# A helical minibinder on the acidic face of an adrenodoxin-like protein

The surface that the binder covers on this adrenodoxin-like protein is formed mainly by helices and loops rich in aspartate and glutamate, with a few exposed nonpolar side chains among them. The binder, a miniprotein of 70 residues, meets it with two helices. All structures and effects on binding described here are predictions from computation, and none is a measurement.

Target sequence: MPSVTFILPDGSKKSYEAAEGETLLNLAHRNDPDLLEGACEGSLACSTCHVIVDPKFYDAVEMYNPISDEENDMLDLAFGLTETSRLGCQIKITKDIDGLCLTIPRGTRNISLDKQGND

Starting binder sequence: NPPHHSKLYIAIRRFILERKRRRLQRRIAKAKFIYNMLGAEYPREKRRIAIIIRRKRRWLRKVEAQQAQL

The two are predicted to dock like this:
Amino acid sequence: MPSVTFILPDGSKKSYEAAEGETLLNLAHRNDPDLLEGACEGSLACSTCHVIVDPKFYDAVEMYNPISDEENDMLDLAFGLTETSRLGCQIKITKDIDGLCLTIPRGTRNISLDKQGND
Amino acid sequence: NPPHHSKLYIAIRRFILERKRRRLQRRIAKAKFIYNMLGAEYPREKRRIAIIIRRKRRWLRKVEAQQAQL
């Protein structure tokens, strides 16, 4: 079974074993719902499953899970965007990327939307 | 294996990749325009746009490499 390691915002690590072909979002939700929000449940309508892929895995992840234009557009809205950022709902975990390591960015809300809603 | 693909398949792949390349070039140009319109007083915003540009340029290089393999 392919393994995945999440580095949390506090620096701690959690590792899980994925079913072959399972999305990273699904793996996170079934093991620890607090890892990733995934508000749009993988529909590419939000960026709340944003993960930062360890640079040494990025090319392999991209090879087996090519980023789409839609994902790139949604990532432009992600808080804490990096050069190796992906959406967890778009990464299917297979033996080809066994040992995948990624970081959960510090979650924060869009400040402009928050101020718009305050009275 | 590329040598086993029909001429029609290759033509379709060329068309799709060229559309992607042109779209990426337009989006990079738009991002560069926005970057240049922002004054020096917006360094966080400029840094974010620079990351977006670098991501799109990496994607563009991958599209161009795929075109070269046809």

Each variant is built on the running best and compared with it. Mutations always refer to the binder and are carried forward only where stated.

## Helix 2 and the target loop around Leu81

R55L is predicted to bind much more weakly. The starting binder's Arg55 lies against target Leu81 and Glu83 and hydrogen-bonds to Asn72 and the backbone of Thr82, Glu83 and Ser85. Leucine has no side-chain donors to supply such bonds, which may be why the binder can no longer be placed reliably.

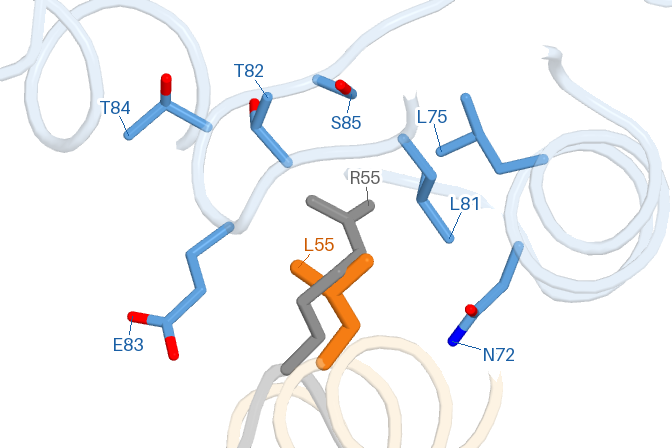
R55L near target Asn72 and Leu81 to Ser85, with the old side chain in gray, the new one in orange and target residues in blue. The close-ups each come from a single predicted structure, whose polar contacts are dashed; the description keeps to bonds found in a majority of the models.

I52R is disfavored by the calculation. Binder Ile52 rests against target Asp76 and Leu81, whereas the arginine variant has an uncertain binding position. Even beside an aspartate, a long charged chain appears to be a poor substitute for compact nonpolar contact.

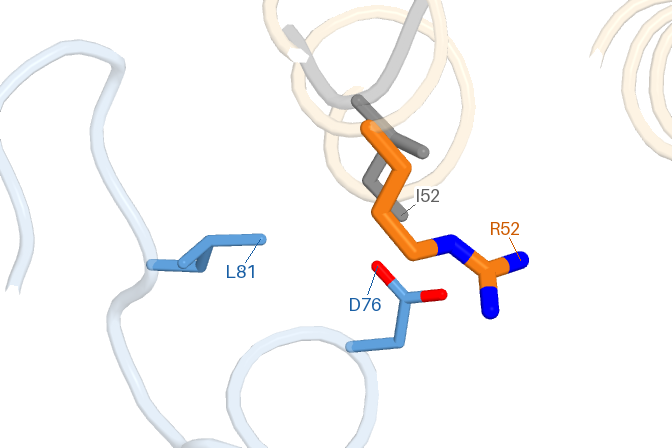
I52R beside target Asp76 and Leu81.

With R58Y, predicted binding is reduced. Binder Arg58, on helix 2, lies along target Tyr58 and hydrogen-bonds to the backbone of Glu83. A stiffer tyrosine may be unable to do both, although the modelled complex is too uncertain to show this.

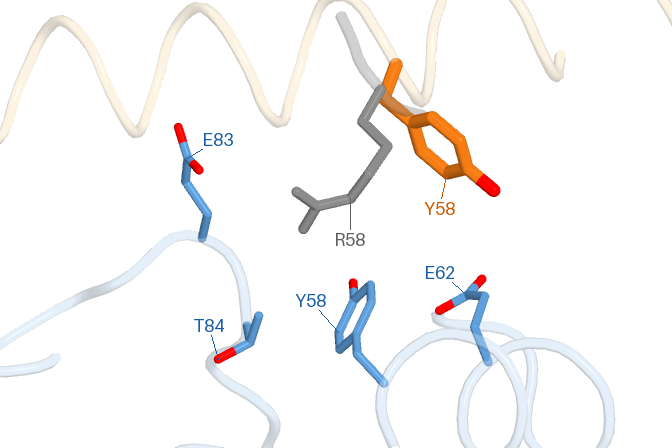
R58Y among target Tyr58, Glu62, Glu83 and Thr84.

## The target's acidic helix and neighboring loops

R27H leaves predicted binding essentially unchanged. Arg27, on binder helix 1, forms a salt bridge with target Asp73, while the shorter histidine makes no lasting contact. The bridge therefore seems dispensable.

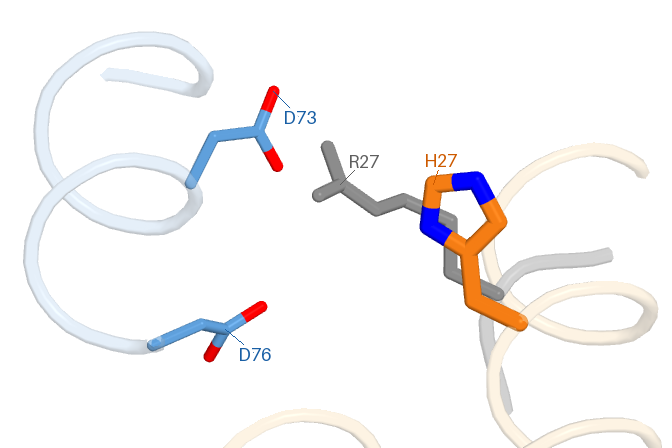
R27H opposite target Asp73 and Asp76.

R55Y is expected to be a far weaker binder. The hydrogen bonds from binder Arg55 to the target loop give way to a complex with no well-defined arrangement. Since tyrosine fares as poorly as leucine, bulk and a hydroxyl apparently cannot replace the guanidinium group.

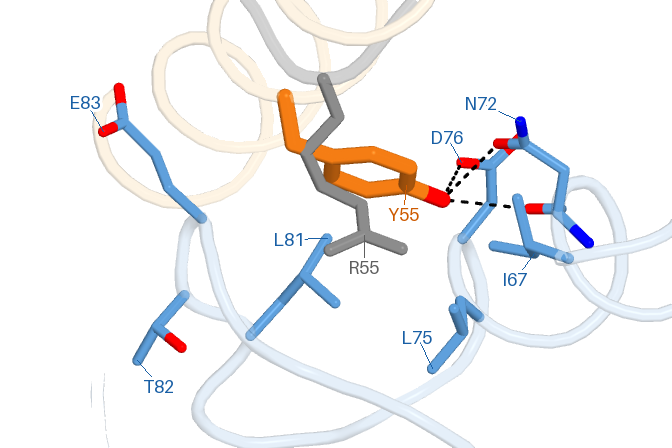
R55Y near target Ile67, Asn72, Leu81 and Glu83.

W59Y is predicted to bind more tightly and becomes the running best. Trp59, on binder helix 2, touches only target Ile67. Tyrosine keeps that contact, extends to Ser68 and Asp69, and hydrogen-bonds to both the side chain and backbone of Asp69, suggesting that a smaller ring with a hydroxyl suits this partly polar site. Elsewhere, binder Lys20 reaches target Asp69, and binder Lys56 and Lys62 gain salt bridges to target Asp73 and Glu62, respectively.

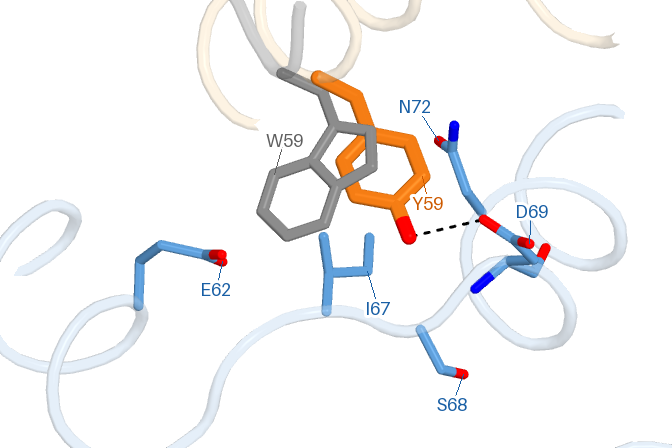
W59Y beside target Ile67, Ser68 and Asp69.

The calculation is indifferent to R27M. In the running best, binder Arg27 pairs with target Asp73 and Asp76, which methionine only grazes. These charge pairs again seem to add little, perhaps because they are exposed to water.

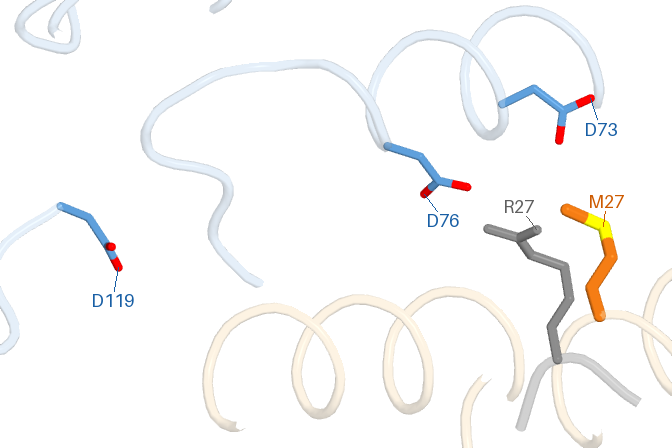
R27M near target Asp73 and Asp76.

K56L is much less likely to bind, by the model. Lys56, on binder helix 2, forms salt bridges with the same aspartates, but leucine has no stable partner. Binder Arg58 also loses a hydrogen bond to target Tyr58, while binder Ile52 regains contact with Leu81. The aspartates appear to need a positive charge at position 56 far more than at position 27.

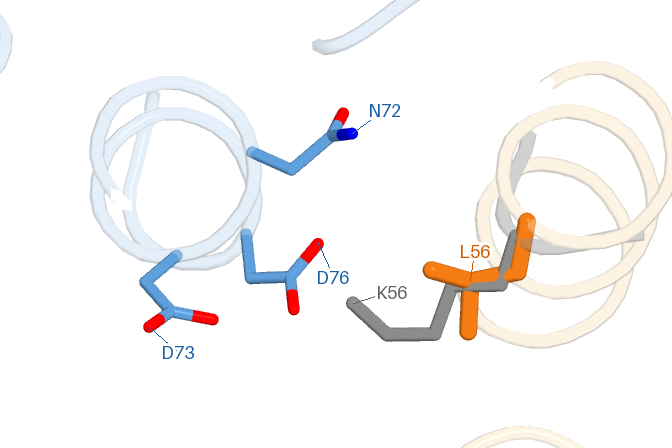
K56L facing target Asn72, Asp73 and Asp76.

L24P/K56M is predicted to bind more weakly. Binder Met56 lies against target Asn72 but gives up the salt bridges, and Pro24 brushes Asp69, where Leu24 had no regular contact. Binder Lys20 and Tyr59 lose interactions with Asp69, and Lys62 its bridge to target Glu62. Either the lost charge or a proline distorting helix 1 could be responsible.

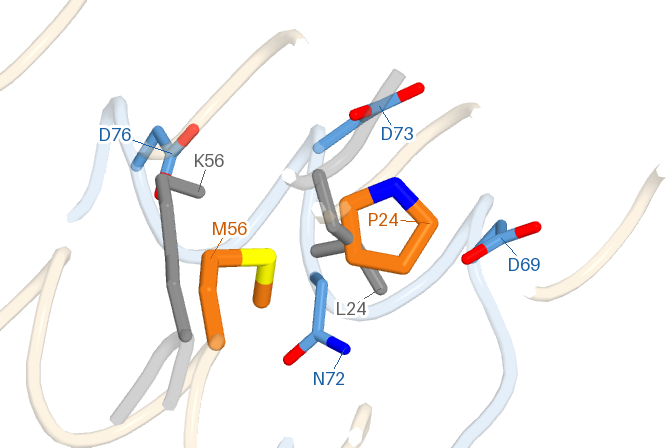
L24P/K56M near target Asp69, Asn72, Asp73 and Asp76.

## Positions around Glu83 and Asp76

R27G/R54H is disfavored by the calculation. Binder Gly27 abandons the target aspartates, and His54, on helix 2, stays against Glu83 with a hydrogen bond in place of arginine's salt bridge. Binder Arg55 no longer rests on Glu83, and Lys56 loses its bridge to Asp73. Glycine may loosen helix 1, but this variant cannot separate the two mutations.

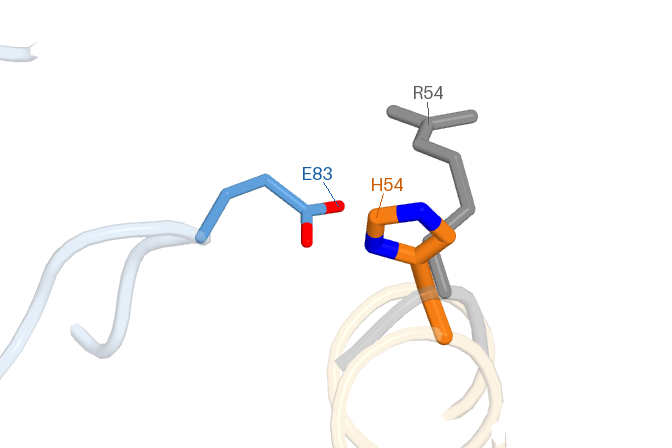
R54H beside target Glu83.

E45K makes no appreciable difference to predicted binding. Neither glutamate nor lysine at this helix 2 position engages the target consistently, so extra positive charge seems of little use without a partner.

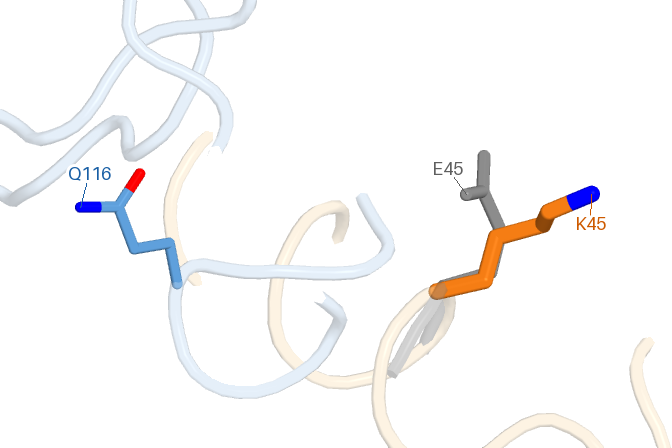
E45K shown with target Gln116.

For K20R/I52L, predicted binding is reduced, although both mutations add local contacts. Binder Arg20 gains a salt bridge to target Asp69, and Leu52 touches Leu81 as well as Asp76. Binder Lys56 does lose its bridge to Asp73, a possible cause that cannot be traced to either mutation alone.

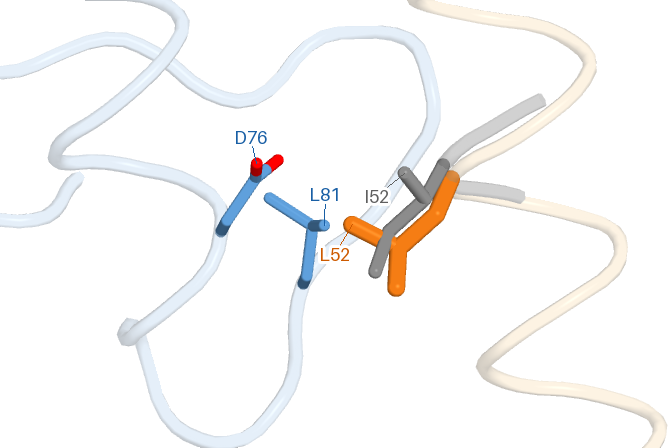
I52L beside target Asp76 and Leu81.

R54H alone is expected to bind about as well as the running best. Binder His54 remains against target Glu83 without the salt bridge, so that bridge appears optional. The earlier decline with R27G/R54H therefore points to the glycine or to the combination.

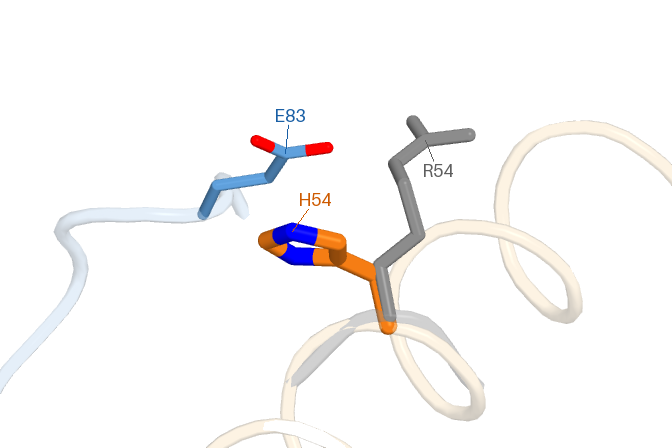
R54H against target Glu83.

## From the Ser85 strand back to the acidic helix

R55Y, now in the Tyr59 background, is strongly disfavored by the calculation. The binder's new ring touches target Ile67, Asn72, Leu75 and Glu83 and keeps a hydrogen bond to the Ser85 backbone, but arginine's bonds to the Thr82 and Glu83 backbone disappear. Gains at binder Arg27, Ile52 and Lys56 do not compensate, suggesting that gripping the loop backbone matters more than broad contact.

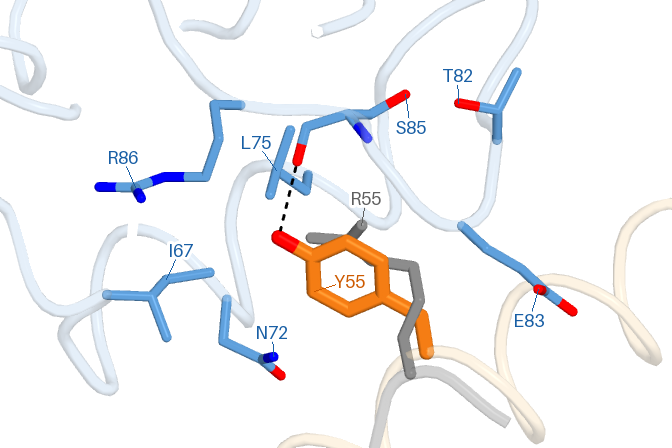
R55Y among target Ile67, Asn72, Leu75, Thr82, Glu83 and Ser85.

R48H is more likely to bind, by the model, and is carried forward with W59Y. Arg48, on binder helix 2, hydrogen-bonds to the backbone of target Asp76 and Ala78. Histidine retains the Asp76 bond and trades the other for contact with Leu81. A compact polar ring may fit well where backbone and a nonpolar side chain lie together.

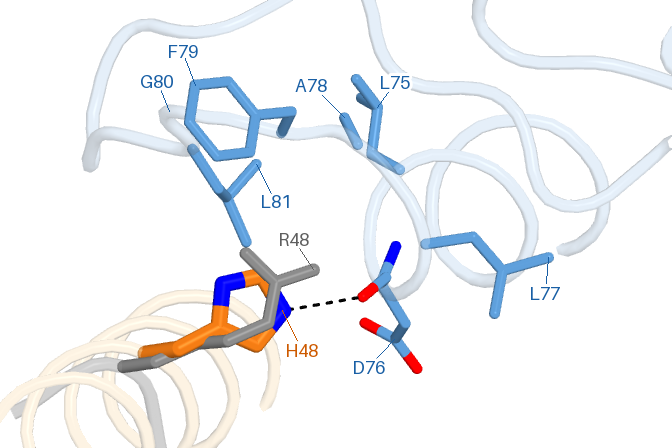
R48H near target Asp76, Ala78 and Leu81.

L24T/K56R improves predicted binding, and both mutations are kept. Binder Arg56 preserves the salt bridges to target Asp73 and Asp76 and adds contact with Asn72, while Thr24, replacing an unengaged leucine, only skims Asp69. Binder Lys20 gains a bridge to Asp69, though Arg27 loses Asp76 and Tyr59 loses Ser68 and its bond to the Asp69 backbone. The broad guanidinium group plausibly suits the aspartate pair, but neither mutation is tested alone.

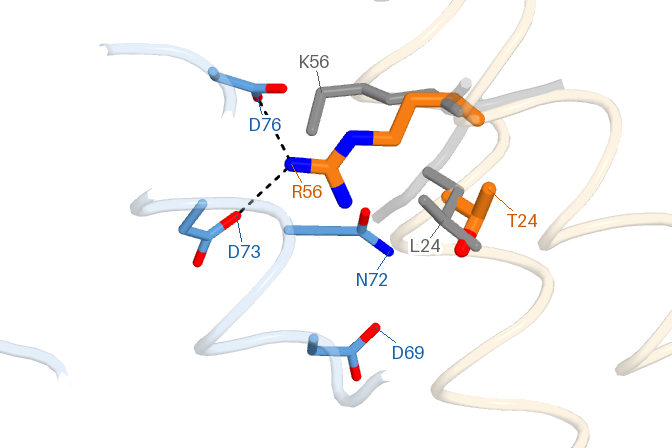
L24T/K56R near target Asp69, Asn72, Asp73 and Asp76.

## The interface as a whole

The best design overall is L24T/R48H/K56R/W59Y. It is predicted to bind much more tightly than the starting design, and its interface is modelled with confidence.

Final binder sequence: NPPHHSKLYIAIRRFILERKRRRTQRRIAKAKFIYNMLGAEYPREKRHIAIIIRRRRRYLRKVEAQQAQL

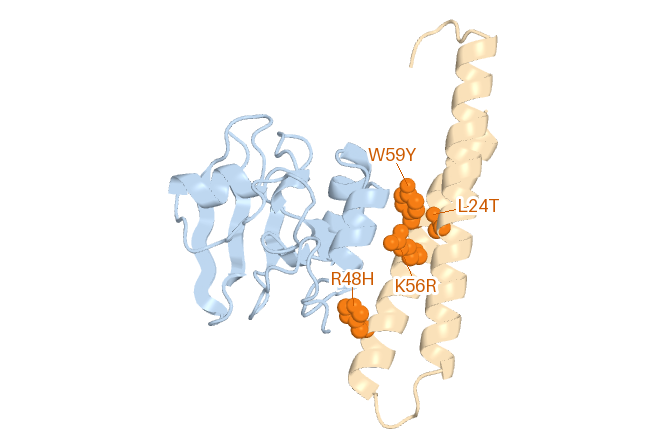
The final complex, with the target in pale blue, the binder in pale orange and side chains that differ from the start as orange spheres.

The predictions favor an interface carried by binder helix 2. Position 55 calls for arginine to hydrogen-bond to the target backbone at Thr82, Glu83 and Ser85, and position 56 for a positive side chain facing Asp73 and Asp76. Arginine is preferred to tyrosine at 58, beside target Tyr58. Around this core, the model favors tyrosine at 59 against target Ile67 and Asp69, histidine at 48 by Asp76 and Leu81, and isoleucine at 52. Binder positions 27, 45 and 54 tolerate some substitution.

The changes to avoid, by these predictions, are leucine or tyrosine at 55, loss of charge at 56 and arginine at 52. Proline and glycine in helix 1 are suspect, though tested only alongside other mutations. Acidic as this surface is, the calculation appears to reward positive charge only where it is well placed.